# Nanobody design against an NfeD-like C-terminal domain-containing protein

The target is an NfeD-like C-terminal domain-containing protein from Oscillatoriales.

Target sequence: MISWFKRSDQPNHMFTCSSVQLFPTAVPGTVAEAICPGQTGWVKCQGSFWKAKLYNSSGEITLEPNQTIRAVGREGITLLVIAES

Starting nanobody (VHH), numbered sequentially rather than by an antibody scheme: QVQLQESGGGLVQAGGSLRLSCAVSGSISRIYFEDWYRQAPGKQRELVASLMNGRNAIYADSVKGRFTITRDNAKNTVYLQMNSLKPEDTAVYYCHAIVSLSPDDDDDYEYWGQGTQVTVSS

In silico complex, binder last:
């Protein structure tokens, strides 16, 4: 009986590259642990802490703790974030 | 082990309403996302609604204002209330969730329901 799967090790699972799901409406949050280019950090969003990484970064931006951000999507449970303008 | 079971699909006239249910069973530590996707014939599966952390509802533009995602924590069931239905809403609707199974488990697990058909006649 198969009604669940882990991304990489389930029978009959969808083994694919990590898929991105963009949100139609961005979700506000704040940085908890710095998000450096190419690296994950942490944000507080919707009352919980989430791993997060920059979405479509030019590679030079770091998001610092307490900075306001918007989650524009997800990759698994990692939020894809941009700085609040 | 976690299972998702959709129900509530069927045939409805344009302008009508349906409520889809997704019963979530099994041992779950945390629910990160609970989603409804749909797939019409010849089209890609698309996100219709997402409930983030059991709190924030996120909707596709095509359904905003007409569809509402909610959950009943006591029944561990997610609902999609679909109002003002249009023939373009005809699709198989899938329940989807991303969860953790243990408080000290770093892994996340994806689950899909089997789908329920919604057909909206003109």
């Amino acid at each position: 009986m198969i009604s669940w799967f882990k991304r990489s090790d389930q029978p009959n699972h969808m083994f694919t590259c990590s898929s991105v799901q963009l949100f139609p409406t961005a979700v506000p949050g704040t940085v908890a642990e710095a998000i450096c280019p190419g690296q994950t950090g942490w944000v507080k969003c919707q009352g919980s802490f989430w791993k997060a990484k920059l979405y479509n970064s030019s590679g030079e931006i770091t998001l610092e703790p307490n900075q306001t951000i918007r989650a524009v999507g997800r990759e698994g449970i990692t939020l894809l974030v941009i700085a609040e303008s | 082990q976690v299972q998702l079971q959709e129900s509530g699909g069927g045939l409805v006239q344009a302008g009508g309403s349906l409520r889809l249910s997704c019963a979530v069973s099994g041992s779950i530590s945390r629910i990160y996302f609970e989603d409804w996707y749909r797939q019409a014939p010849g089209k890609q599966r698309e996100l219709v609604a997402s409930l983030m952390n059991g709190r924030n509802a996120i909707y596709a533009d095509s359904v905003k204002g007409r569809f509402t995602i909610t959950r009943d924590n006591a029944k561990n069931t997610v609902y999609l209330q679909m109002n003002s239905l249009k023939p373009e809403d005809t699709a198989v609707y899938y329940c989807h969730a991303i969860v953790s199974l243990s408080p000290d488990d770093d892994d996340d697990y994806e689950y899909w329901g089997q789908g329920t058909q919604v057909t909206v006649s003109s």

All structures and outcomes described here are computed predictions, and none has been measured in an experiment.

## CDR3 and CDR2 near target I77 and W50

The first design makes the edit I98L in the binder's CDR3 and ranks about level with the starting sequence, which remains the incumbent. Binder I98 rests against target I77. Leucine keeps that contact and also reaches target R74 as the pose shifts. The two side chains are hydrophobic isomers that differ in where they branch, and either seems adequate here.

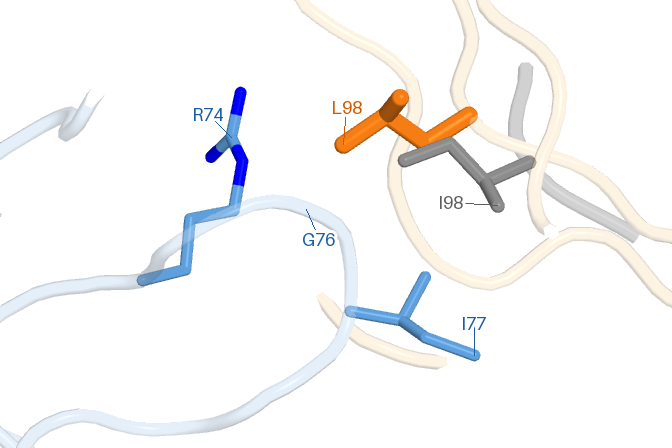
Close-up of I98L, with the old side chain in gray, the new one in orange, and target R74, G76 and I77 in blue. These views use one predicted model apiece and draw its polar contacts as dashes; the text follows the consensus of the predictions, so the two can differ.

With M52I in CDR2, predicted affinity decreases, and the edit is dropped. Binder M52 lies among target V27, C45, Q46, W50 and L79, a largely nonpolar group. In a shifted pose, isoleucine keeps W50 and picks up target F23 but loses the rest. Methionine is long, unbranched and flexible, so it probably reaches into a recess that the shorter, branched isoleucine cannot fill.

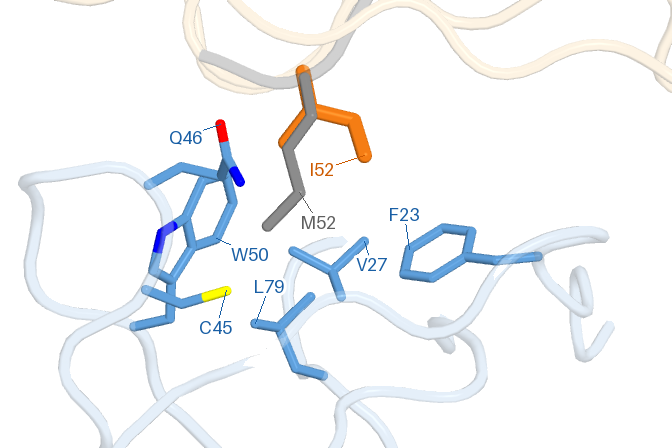
The M52I edit among target F23, V27, C45, Q46, W50 and L79.

The next design combines D108F and Y109D in CDR3, and it outperforms the incumbent in silico by a wide margin. Binder D108 sits against target I77, while F108 covers both G76 and I77. Binder Y109 touches target W4, whereas D109 has no stable partner, and binder I98 also loses its contact with I77.

A plausible reading is that an aromatic ring suits the nonpolar G76 and I77 loop much better than a carboxylate, which is costly to remove from water. The edits arrive together, however, so neither can take the credit alone. Both are carried forward in the new incumbent.

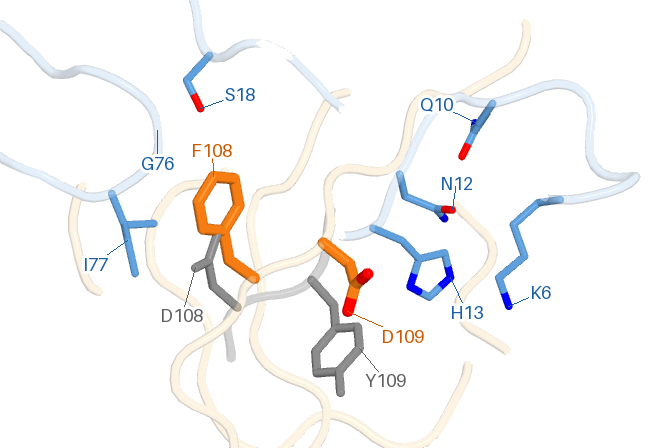
The D108F and Y109D edits, with target K6, Q10, N12, H13, S18, G76 and I77.

## The surface around target R74, F23 and P24

D35E, in CDR1, is predicted to be harmful, so aspartate stays. Binder D35 forms a salt bridge with target R74, and E35 forms one too, which leaves the result unexplained by the contacts. The extra methylene of glutamate may be awkward to accommodate or more costly to hold still.

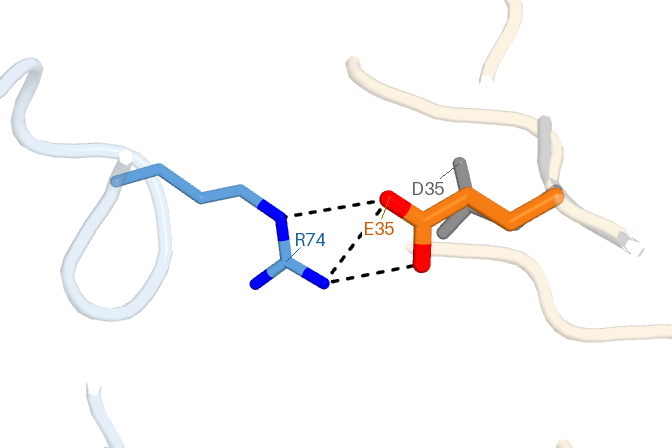
The D35E edit beside target R74.

The design carrying I58F in CDR2 is predicted to bind more tightly and becomes the incumbent. Both isoleucine and phenylalanine meet target F23, P24 and V27, but a broad ring may fit this aromatic and proline surface more closely.

The pose also moves. Binder R30 gains a hydrogen bond to the backbone of target F49, and binder M52 reaches target F23. Meanwhile, binder D35 loses its salt bridge with target R74, and binder Y37 loses its hydrogen bond to R74 and its packing against target Q21. The gain may therefore reflect the whole rearrangement, and it suggests that the polar links to R74 can be traded away.

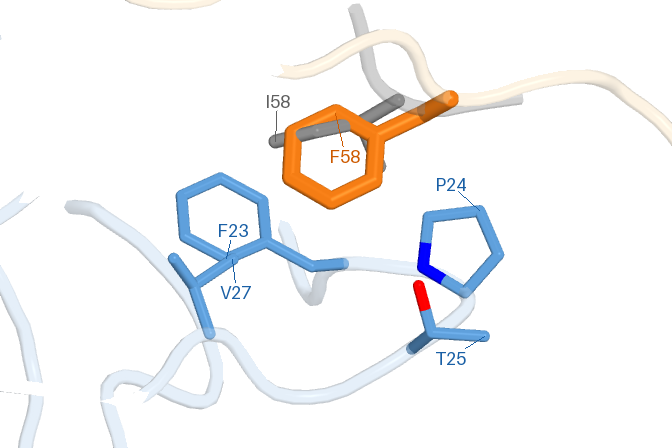
The I58F edit with target F23, P24, T25 and V27.

One position along in CDR2, Y59D ranks far lower than the incumbent and is not kept. Binder Y59 only grazes target P24, and D59 has no lasting contact with the target. As the pose shifts, binder F33 leaves target F23, binder N53 loses its hydrogen bond to the backbone of target Q46, and binder R55 stops resting against Q46. The salt bridge from binder D35 to target R74 returns without rescuing the design. Such a large effect from a marginal contact suggests that tyrosine supports the binder's own structure, or that a negative charge is poorly tolerated here.

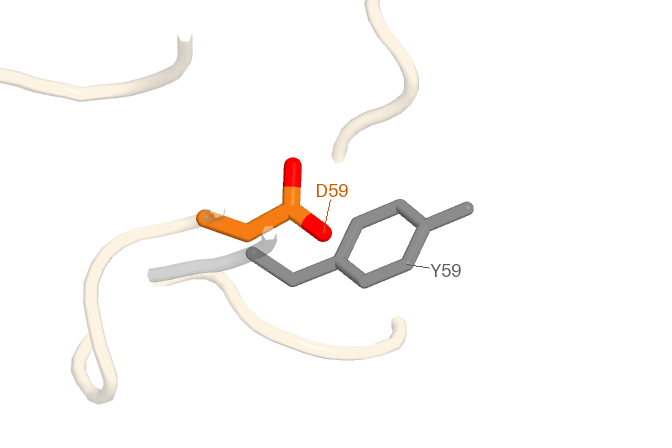
The Y59D edit, with no target residue close enough to be drawn.

At the same position, Y59F is predicted to be harmless but brings no gain, so the incumbent keeps tyrosine. Phenylalanine brushes target P24 just as lightly, and binder M52 loses contact with target V27 at no evident cost. Taken with the aspartate result, this suggests that the hydroxyl is dispensable and that an uncharged aromatic ring is what suits position 59.

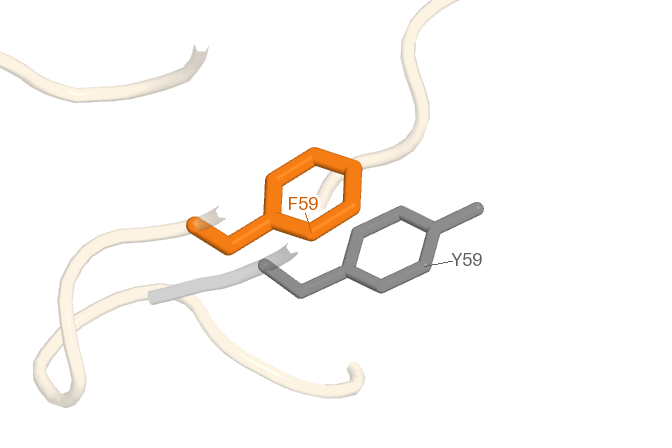
The Y59F edit, with no target residue within drawing distance.

## The CDR loops across the target face

A design pairing M52L in CDR2 with F108D in CDR3 underperforms severely in silico, and neither edit is retained. In the incumbent, binder M52 contacts target F23, V27, Q46, W50 and L79, while binder F108 covers target G76 and I77. The variant cannot be placed on the target with confidence, so its contacts are unknown. Shortening and branching residue 52 while returning a charge to 108 probably disturbs both hydrophobic patches. That agrees with the earlier designs at these positions, although the loss cannot be divided between the edits.

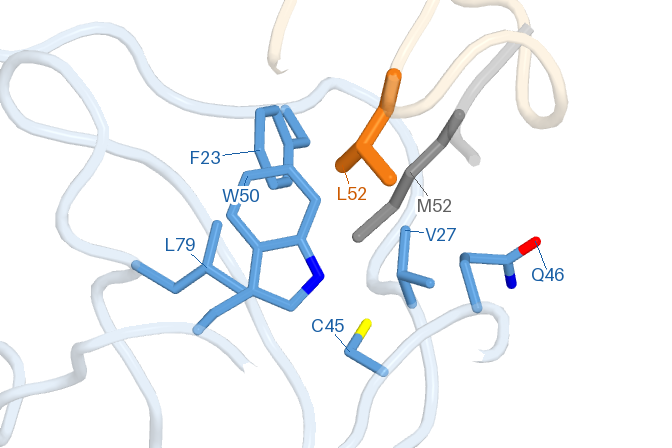
The M52L edit, with target F23, V27, C45, Q46, W50 and L79.

R55Y, in CDR2, gives a design that is predicted to bind more weakly, and arginine is retained. Binder R55 lies along target Q46 and forms a hydrogen bond to its backbone. Tyrosine still touches Q46 but lacks that bond, and in the shifted pose binder M52 loses target V27. Arginine's flexible reach and hydrogen-bond donors probably serve this loop better than a rigid ring does.

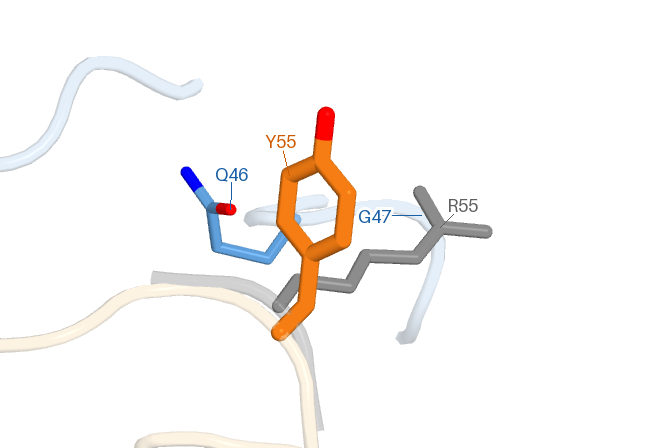
The R55Y edit next to target Q46 and G47.

Predicted affinity decreases sharply with F58T in CDR2, so the incumbent stands. The binder's ring spans target F23, P24 and V27, whereas threonine touches only target T25. The pose shifts, bringing binder L47 against target Q21 and restoring the salt bridge between binder D35 and target R74, but these do not compensate. With phenylalanine favored over both isoleucine and threonine, position 58 appears to reward a large nonpolar surface.

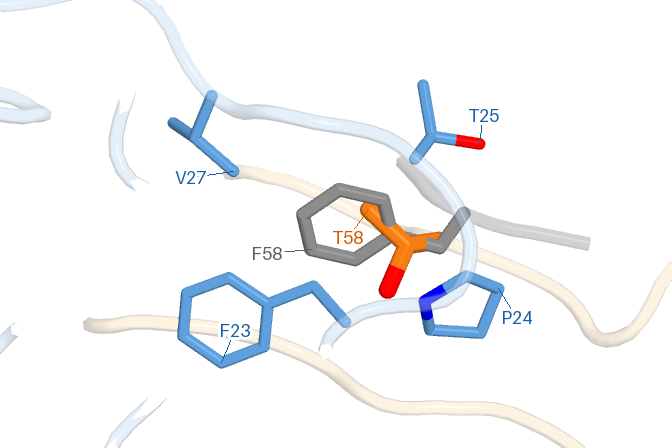
The F58T edit with target F23, P24, T25 and V27.

In CDR1, F33D is predicted to be very harmful and is discarded. Binder F33 sits among target F23, W50 and R74, where a ring can meet other aromatics and the flat face of an arginine. The aspartate variant yields no reliable binding geometry. A small, charged side chain would probably leave this space unfilled, and the nearby positive charge of R74 does not appear to make up for it.

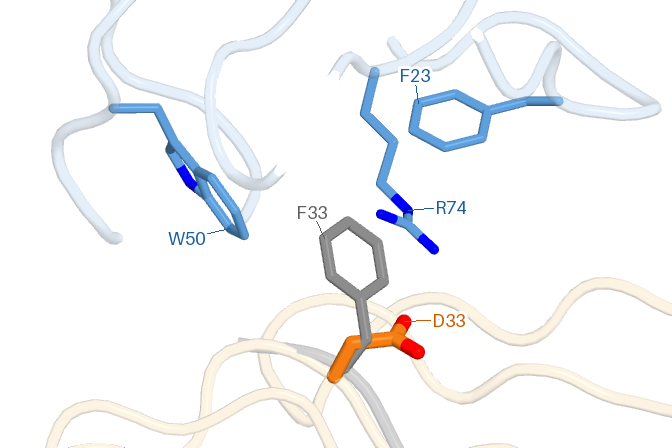
The F33D variant laid onto the earlier design's pose, with target F23, W50 and R74.

The CDR3 edit E110V ranks far lower, and glutamate stays. Binder E110 lies against target K6, while valine finds no consistent partner, and binder M52 again loses target V27. An acidic side chain may suit the basic stretch around target K6 and R7, where valine offers neither charge nor reach. Even so, these modest contact changes only partly explain so large a drop.

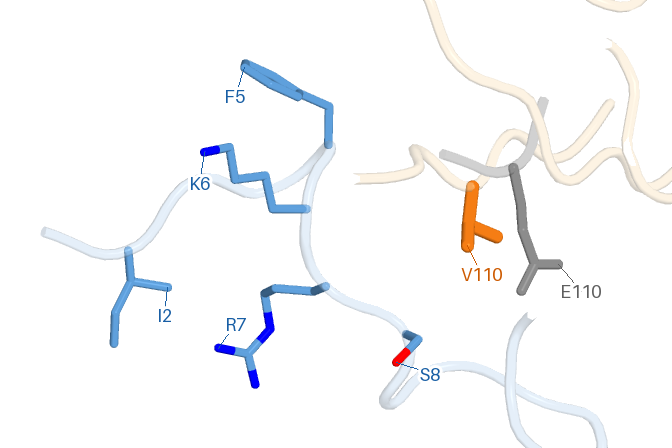
The E110V edit with target I2, F5, K6, R7 and S8.

Back in CDR1, the F33L design is predicted to bind far more weakly and is set aside. As with aspartate, no trustworthy pose emerges to compare with the contacts that binder F33 makes to target F23, W50 and R74. Leucine is nonpolar, so charge alone cannot explain both results. The likelier requirement is the size and flat shape of the aromatic ring.

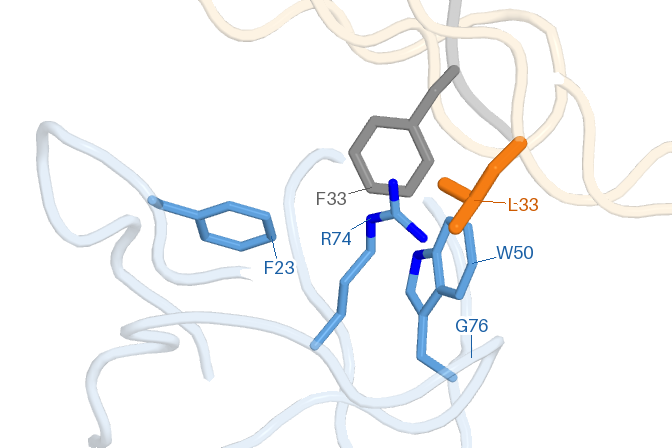
The F33L edit with target F23, W50, R74 and G76.

## The rim near target V27, T16 and F49

With N56K in CDR2, predicted affinity increases, and this design becomes the incumbent. Binder N56 touches target Q46, and lysine extends the contact to target V27, which binder M52 gives up. No salt bridge appears, so lysine's long aliphatic stem may matter more than its charge. The pose also shifts, bringing the binder's framework residues Y37 and R45 against target M14, and binder H96 against target T16. Some of the benefit may come from these distant contacts.

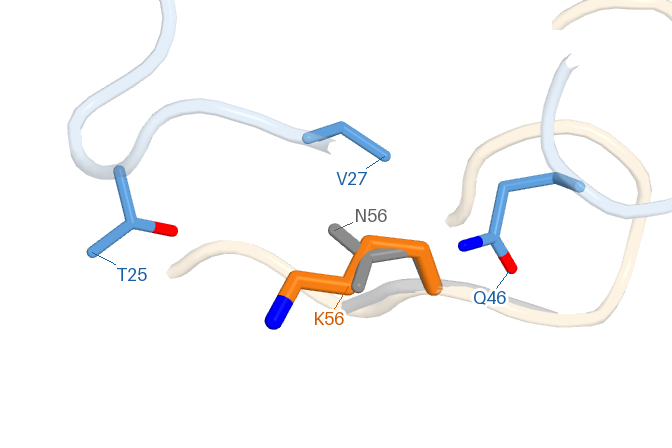
The N56K edit, with the old binder laid onto the new pose and target T25, V27 and Q46 drawn.

H96F, in CDR3, leaves predicted affinity about unchanged, so the incumbent keeps histidine. Binder H96 touches target T16, while phenylalanine makes no persistent contact. Binder Y37 and R45 also lose target M14, and binder I98 loses target C17. That these contacts can vanish at little cost suggests that they contribute little, or that something not visible in the contacts offsets their loss.

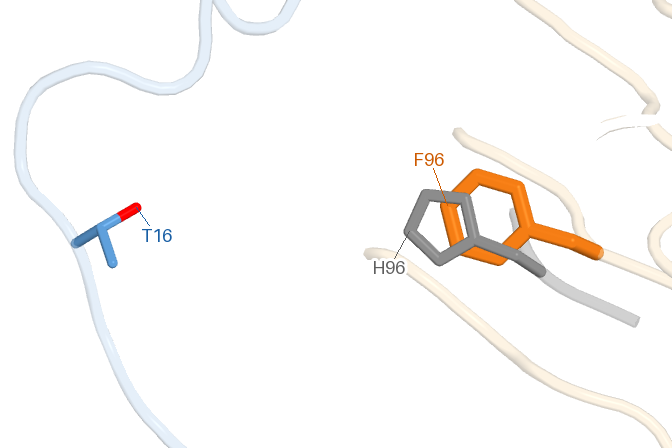
The H96F edit near target T16.

The design with R30I in CDR1 underperforms heavily in silico and is not carried forward. Binder R30 forms a hydrogen bond to the backbone of target F49, in a strand. Isoleucine's side chain cannot make that bond and has no steady hold on the target. The pose shifts, with binder Y37 and R45 leaving target M14 and binder M52 leaving target F23. Because H96F loses the same M14 contacts without penalty, the missing hydrogen bond and the altered pose are the likelier causes.

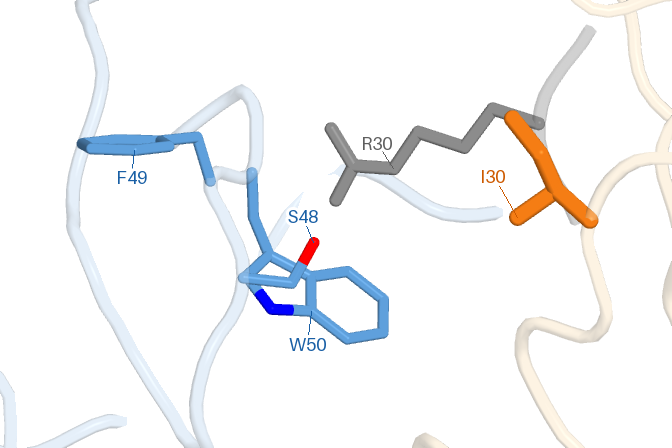
The R30I edit with target S48, F49 and W50.

## The whole interface

The best design overall is the incumbent established by N56K. It carries N56K, I58F, D108F and Y109D, ranks far higher than the starting nanobody, and has a confidently predicted interface.

Final sequence: QVQLQESGGGLVQAGGSLRLSCAVSGSISRIYFEDWYRQAPGKQRELVASLMNGRKAFYADSVKGRFTITRDNAKNTVYLQMNSLKPEDTAVYYCHAIVSLSPDDDDFDEYWGQGTQVTVSS

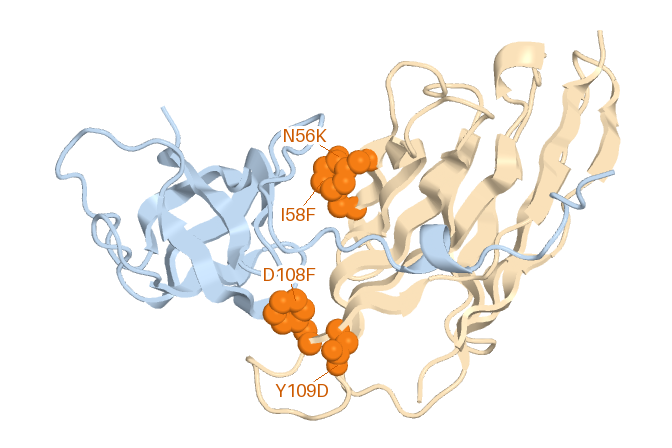
The whole final complex, with the target in pale blue, the binder in pale orange, and the side chains that differ from the start as orange spheres.

In this model, CDR1 and CDR2 gather around target F23, Q46 and W50, while binder F108 meets target C17, G76 and I77. Binder D106 forms a salt bridge with target K51. Binder E110 now lies along target F15 to C17, with hydrogen bonds to T16 and C17, so its partners are less certain than its importance. The binder's framework residues Y37, R45, Y94, W112 and G113 engage the target between P11 and T16, although no edit tests them directly.

The predictions favor a binder with a closely fitted hydrophobic center: phenylalanine at 33 against target F23, W50 and R74, flexible methionine at 52 beside target W50 and L79, and phenylalanine at 58 over target F23, P24 and V27. They also favor F108 and D109 as a pair, with the ring on the target's G76 and I77 loop. Around that center they prefer long polar side chains, namely arginines at 30 and 55 that bond to the target backbone, lysine at 56 and glutamate at 110. Position 59 accepts tyrosine or phenylalanine, and 96 and 98 tolerate the replacements tried.

The predictions disfavor branched residues at 52, smaller nonaromatic residues at 33, 58 or 59, glutamate at 35, and hydrophobic replacements at 30, 55 or 110. They give little reason to preserve the salt bridge to target R74 at the expense of aromatic packing.